A cysteine on one of the target's strands lies in the midst of this binding site, with phenylalanines nearby and acidic side chains on the surrounding helices. The target is a DUF1877 family protein from Peptostreptococcaceae, and its partner is a 64-residue minibinder that faces it with helices 2 and 3.

Target sequence: MGLIANYQEINTEDLDRIVETIESEVEINLYRELDNLANNESLNQYNMDKMWDSLNFLITEETHEDLSFKSLVTDAIFGSCQFPDDMVDIYLAFVAPDGVCDVADALNDIDIDEYLDEFDMKKFAKHEVYPNIWEHEDEKELIKADLKTCFEDLKEFYTETAKNGNCALVFIG

Starting binder sequence: GLTAREWIEANLRRAEREIARLSGGQAEVLARLLRSIRKYYEKRGQERVVRILIISLLRRIAAA

Co-folded model of the target and the binder:
Amino acid sequence: MGLIANYQEINTEDLDRIVETIESEVEINLYRELDNLANNESLNQYNMDKMWDSLNFLITEETHEDLSFKSLVTDAIFGSCQFPDDMVDIYLAFVAPDGVCDVADALNDIDIDEYLDEFDMKKFAKHEVYPNIWEHEDEKELIKADLKTCFEDLKEFYTETAKNGNCALVFIG
Amino acid sequence: GLTAREWIEANLRRAEREIARLSGGQAEVLARLLRSIRKYYEKRGQERVVRILIISLLRRIAAA
């Protein structure tokens, strides 16, 4: 059991409907909307599983507890605009269409291998980076491969969403 | 009180002034976010969504 990050392409009508749903304060309706979006085969979706905090830390050296949003990478992973946490019981954020383009460009400028070449599991353990799997040194190469896949898949998600002129919805729960 | 449009315009100007007092990477990211919100508003209107965008932006500025 853990906190999983999902990245969902949505259009502006979907975003308006999500806002209306949140304002209705009927929580089950939000989960229904998210499920409906996930089943829409014309929209991109990416499930990063539990690697969201570690991917951000790899690049920015900040954890989800100390985000400064000094880099568009953090906007990519956590969204640029968070819904008020008193309106929803999960982390929910989004990126508007021009922001999606900016994020996609920023991700395309990153050579993830340069960061992975310096990957240090002890540093991750020291900072208690979620999901705190960093004591298993025998899994280092598998974890590096997973981080690379997560980055490449995130980059693909934003690149394709930008081509469609759509928003990105980010939820972690 | 203010109309939705007047509220939006006033708070976009506030955000711009507050970002201008910041420097470094945070200021650059926030400036891009502000421009993205203005473009969204210009293209879509969607004042309910834009209000949430602005509230989120102002919270990020305050935390910077």

Every structure here comes from a model, and every effect on binding is computed, not measured. Each mutant carries one or more replacements in the binder and is compared with the working design, the best one so far.

What is the predicted net effect of p.Ile52Asn on binding? A large loss. In the starting design, Ile52 on helix 3 rests against the target's Val19 and Phe83, whereas the mutant cannot be placed on the target with confidence. Asparagine is similar in size but polar, and probably suits this hydrophobic patch poorly.

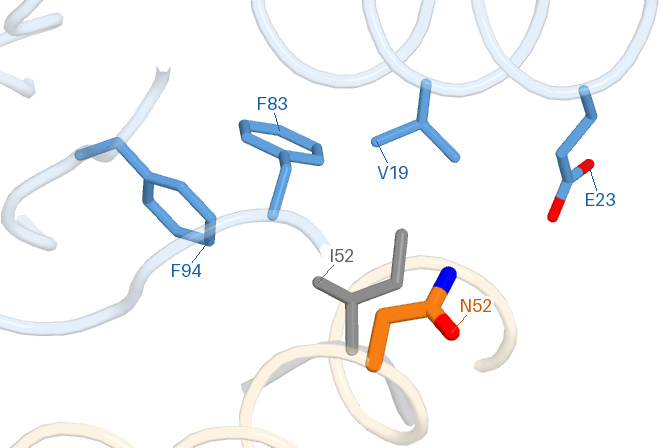
p.Ile52Asn overlaid on the earlier pose, with the old side chain gray, the new one orange, and target residues including Val19 and Phe83 blue. Dashes in these pictures mark polar contacts in a single prediction; only those that persist from model to model count as bonds in the text.

Is p.Tyr40Asp with p.Arg44Tyr an upgrade for binding? No, it is predicted to be a steep downgrade. On helix 2, Tyr40 covers target Thr12, Leu15 and Pro97, and Arg44 also touches Thr12. No reliable complex emerges. Trading a ring for a negative charge near target Asp98 could be costly, though the two replacements cannot be judged separately.

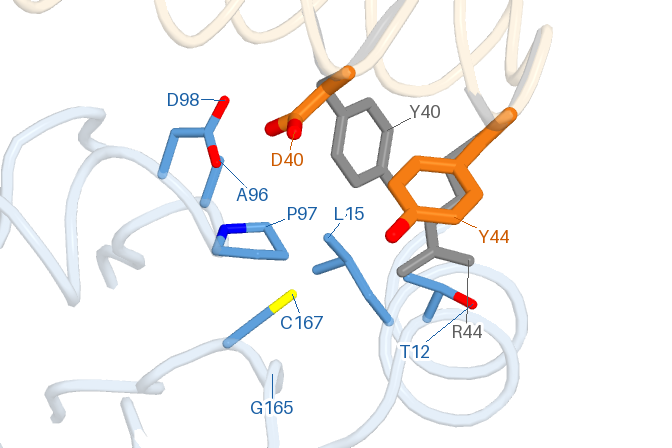
p.Tyr40Asp and p.Arg44Tyr overlaid on the earlier pose, near target Thr12, Leu15, Pro97 and Asp98.

What does p.Leu33Lys with p.Arg51Tyr do to predicted affinity? It lowers it sharply. The binder's Leu33 lies on target Ser80 and Cys81, while its Arg51 forms a salt bridge with target Glu23. The mutant's placement is uncertain. Burying a lysine, losing the bridge, or both might be responsible.

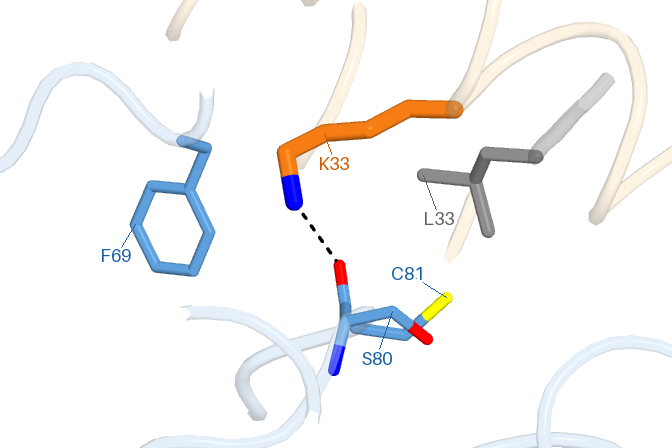
p.Leu33Lys beside target Phe69, Ser80 and Cys81.

In the model, does p.Ile52Ala tighten or loosen the complex? It loosens it greatly, leaving no dependable pose. Alanine is nonpolar but probably too short to reach target Val19 and Phe83 as isoleucine does. Taken with the asparagine mutant, this suggests that the position needs both bulk and hydrophobic character.

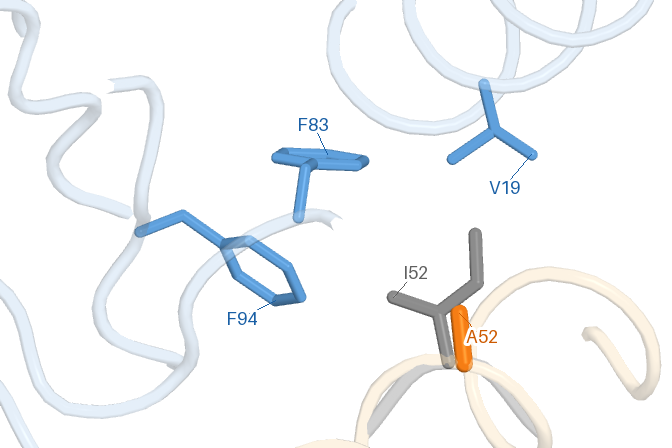
p.Ile52Ala overlaid on the earlier pose, with target Val19, Phe83 and Phe94.

Does p.Val49Met with p.Ser56Thr give the target a stronger partner? No, a much weaker one is predicted. The binder's Val49 meets target Leu15, Asp16 and Val19, and its Ser56 sits against target Cys81 while hydrogen-bonding to the backbone of Gln82. Threonine's extra methyl might disturb that bond, or methionine might fit badly, but without a trustworthy structure the cause stays open.

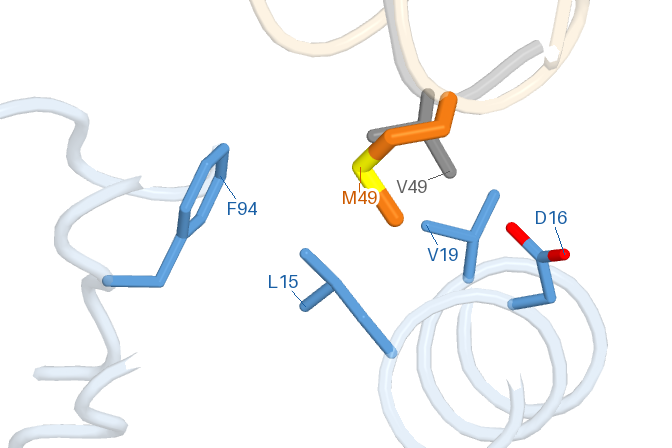
p.Val49Met among target Leu15, Asp16, Val19 and Phe94.

What is the net effect of combining p.Arg32Tyr and p.Ile52Asp? A heavy loss in computed binding, with no settled pose. Tyrosine cannot reproduce Arg32's salt bridge to target Asp102, and aspartate brings a charge to the target's Val19 and Phe83. The earlier replacements at binder position 52 suggest that the aspartate alone could be enough.

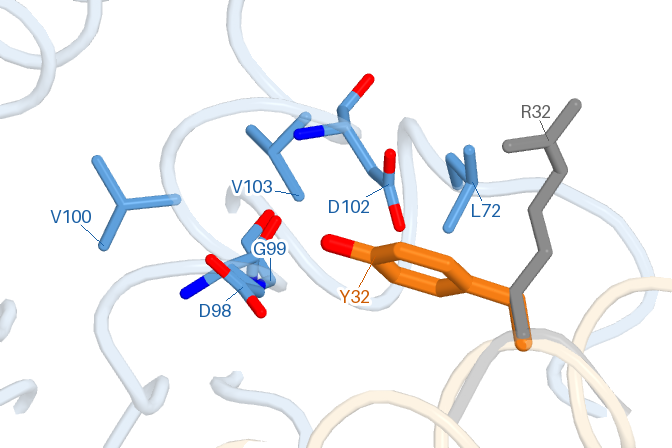
p.Arg32Tyr overlaid on the earlier pose, near target Leu72, Asp98 and Asp102.

Is p.Val49Leu with p.Arg60Tyr an upgrade over the working design? No, the model makes it a severe downgrade and cannot place it reliably. Leucine keeps binder position 49 hydrophobic, so the bigger chemical change is at Arg60. That arginine leans on target Phe69, pairs with Asp75 and hydrogen-bonds to the Ser80 backbone. Its loss is a plausible cause, though this pair does not isolate it.

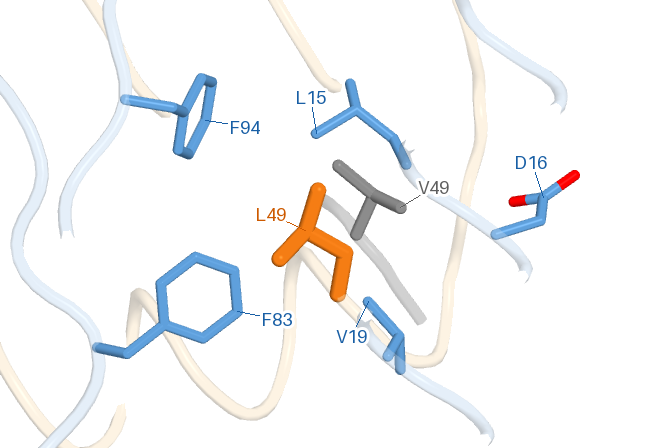
p.Val49Leu beside target Leu15, Val19, Phe83 and Phe94.

What does p.Arg60Ile alone do to affinity? It greatly lowers the predicted affinity, and no convincing complex forms. Isoleucine offers neither a charge for target Asp75 nor a side-chain hydrogen bond for Ser80. Hydrophobic contact alone seems a poor substitute for arginine's long reach and polar tip.

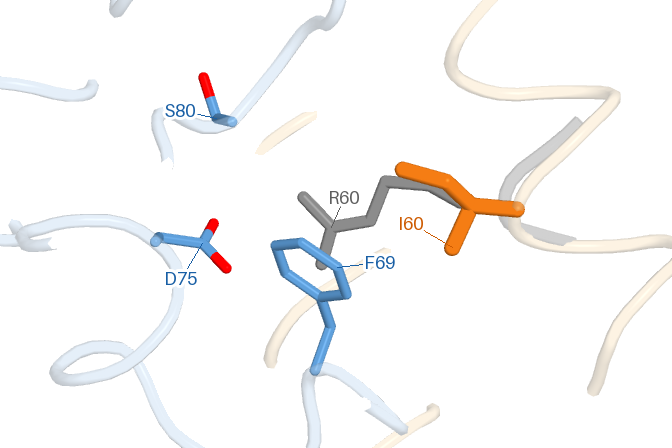
p.Arg60Ile overlaid on the earlier pose, with target Phe69, Asp75 and Ser80.

Does p.Arg48Glu tighten or loosen the modelled complex? It loosens it drastically. The binder's Arg48 forms salt bridges with Glu20 and Glu23 on a target helix. The mutant's position is unresolved, but reversing the charge presumably turns that attraction into repulsion.

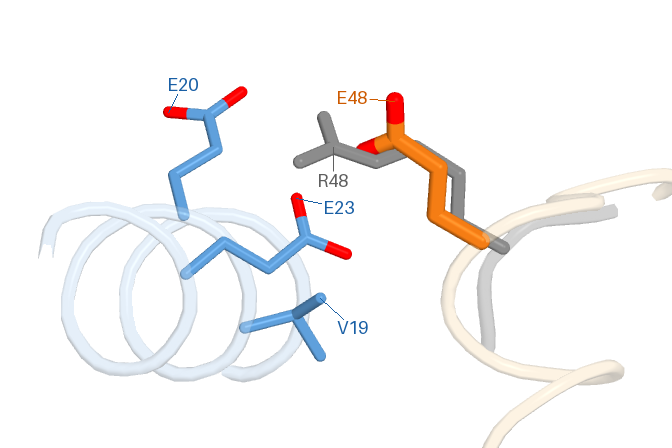
p.Arg48Glu near target Val19, Glu20 and Glu23.

Would p.Ile52Leu with p.Arg60Ile make a stronger partner? No, it is expected to be far weaker, and its pose is unreliable. Removing Arg60 from target Phe69, Asp75 and Ser80 is already costly alone, so this says little about how leucine suits target Val19 and Phe83. The starting sequence is still the working design.

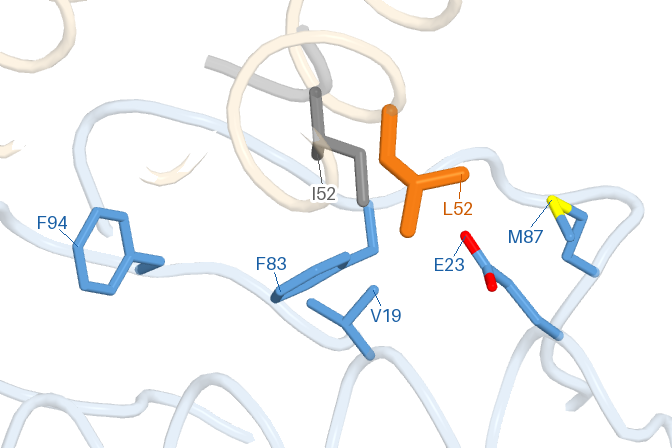
p.Ile52Leu among target Val19, Phe83, Met87 and Phe94.

What is the net effect of p.Gly25Pro? A large gain in predicted binding, and this mutant becomes the working design. Both glycine and proline only graze target Lys70, so direct contact does not explain it. Proline restricts the backbone and may steady the beginning of helix 2. Elsewhere, the binder's Tyr40 reaches target Ala96, its Arg44 hydrogen-bonds to Thr12 and its Ile52 meets Phe94, although its Arg48 loses the bridge to Glu23.

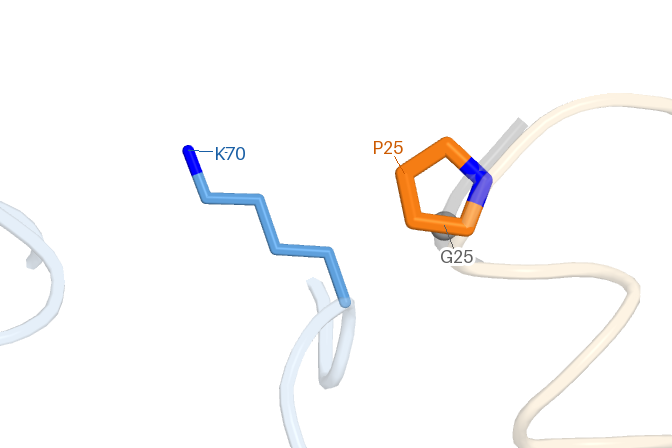
p.Gly25Pro next to target Lys70.

Is p.Leu33Val an upgrade for binding? Yes, it is a predicted upgrade, and it is carried forward. The side chain's contact shifts from target Cys81 to Ser80. The binder's Arg32, Ser36 and Arg59 also settle against target Asp102, Asp98 and Pro84, respectively. A shorter side chain that remains nonpolar may let the helices seat more closely.

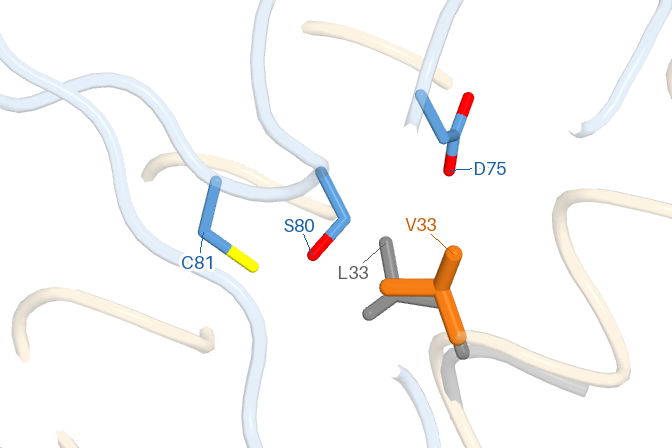
p.Leu33Val beside target Asp75, Ser80 and Cys81.

What does p.Tyr40Val do to computed affinity? It lowers it steeply, so tyrosine stays. The ring spans target Thr12, Leu15 and Pro97, whereas valine only brushes Ala96 and Pro97. The binder's Pro25 and Arg48 also lose packing, and a new hydrogen bond from its Gln46 to target Asp16 evidently fails to compensate. This surface seems to need a broad side chain.

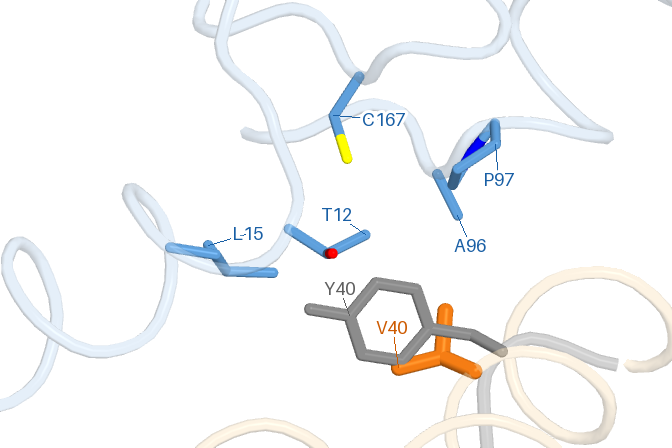
p.Tyr40Val with target Thr12, Leu15, Ala96 and Pro97.

In the model, does p.Arg44His with p.Val49Leu tighten or loosen the complex? It tightens it, and both replacements join the working design. His44 touches target Thr12, as arginine does. Leu49 keeps target Leu15 and Val19, leaves Asp16 and reaches Phe83 and Phe94. The binder's Tyr40 also gains Phe94, while its Gln26 loses a hydrogen bond to the target's Ser68 backbone. Fuller hydrophobic packing may help, but neither replacement can claim the credit alone. Leucine's acceptance here does point to p.Arg60Tyr as the likely problem in their earlier pairing.

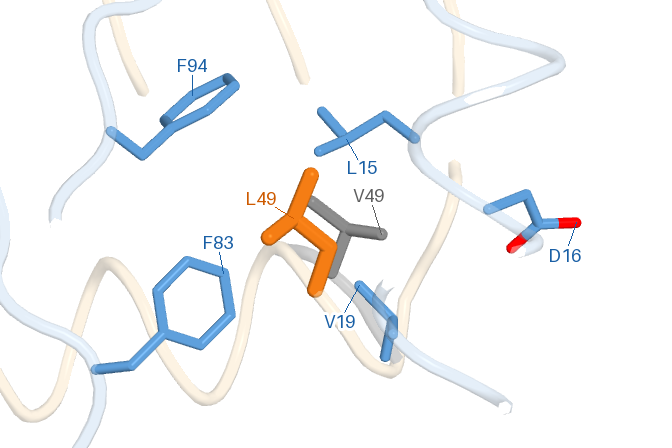
p.Val49Leu among target Leu15, Asp16, Val19, Phe83 and Phe94.

Does p.Lys39Ala with p.Leu49Val give the target a stronger partner? No, a roughly equivalent one is predicted, and the working design stands. Ala39 gives up lysine's salt bridge to target Asp98, and Val49 withdraws from target Phe83 and Phe94. Shifts elsewhere, including the restored bond from binder Gln26 to target Ser68, may offset this. Neither Lys39 nor Leu49 appears essential, which cautions against attributing the previous gain to leucine.

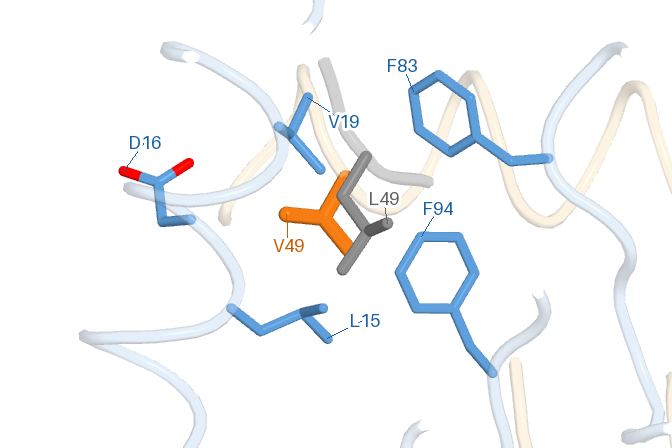
p.Leu49Val near target Leu15, Asp16, Val19, Phe83 and Phe94.

What is the net effect of p.Ile52Arg? A major loss of predicted binding, so isoleucine is retained. In the working design, Ile52 nestles against target Phe83 and Met87, while the mutant has no credible pose. A long, charged side chain probably suits this nonpolar patch poorly, even with target Glu23 nearby.

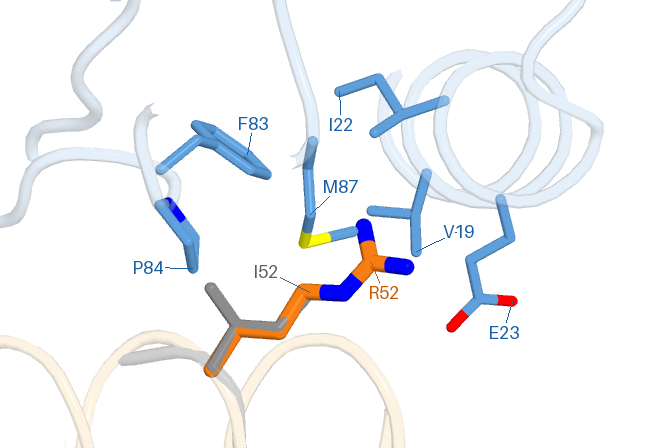
p.Ile52Arg overlaid on the earlier pose, with target Val19, Glu23, Phe83 and Met87.

Is p.Leu53Gly an upgrade for binding? No, it is predicted to be a sideways move, and it is not kept. Leucine presses on target Cys81 and Phe94, which glycine scarcely reaches. The binder's Ile37 picks up Cys81, and its Arg48 and Ile52 meet target Val19, although its Tyr40 and Leu49 lose some aromatic contact. Repacking by neighbours may make up for the missing side chain.

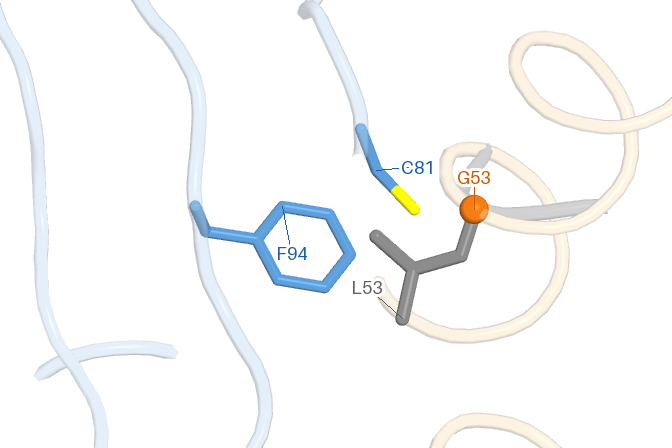
p.Leu53Gly beside target Cys81 and Phe94.

The best design overall carries p.Gly25Pro, p.Leu33Val, p.Arg44His and p.Val49Leu, and is predicted to bind far better than the start.

Final binder sequence: GLTAREWIEANLRRAEREIARLSGPQAEVLARVLRSIRKYYEKHGQERLVRILIISLLRRIAAA

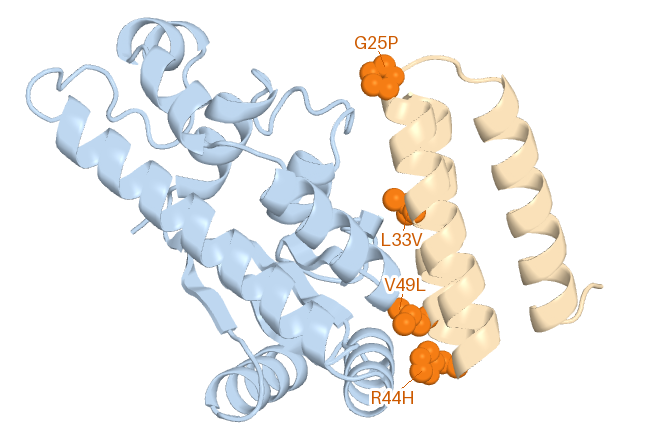
The whole final complex, with the target pale blue, the binder pale orange and side chains that differ from the start as orange spheres.

For this target, the predictions favor a binder with a hydrophobic centre flanked by positive charges. They favor a bulky nonpolar residue such as isoleucine at binder position 52, against target Phe83, and a broad ring at 40, over target Thr12 and Pro97. Arginine suits position 60, facing target Asp75 and the Ser80 backbone, and position 48, beside the target's glutamates. Proline is preferred at 25 and a compact valine at 33, while His44 and Leu49 are supported only as a pair. Binder positions 39 and 53 appear more forgiving. The predictions argue against making position 52 small, polar or charged, shrinking 40, removing the arginine at 60, or putting an acid at 48.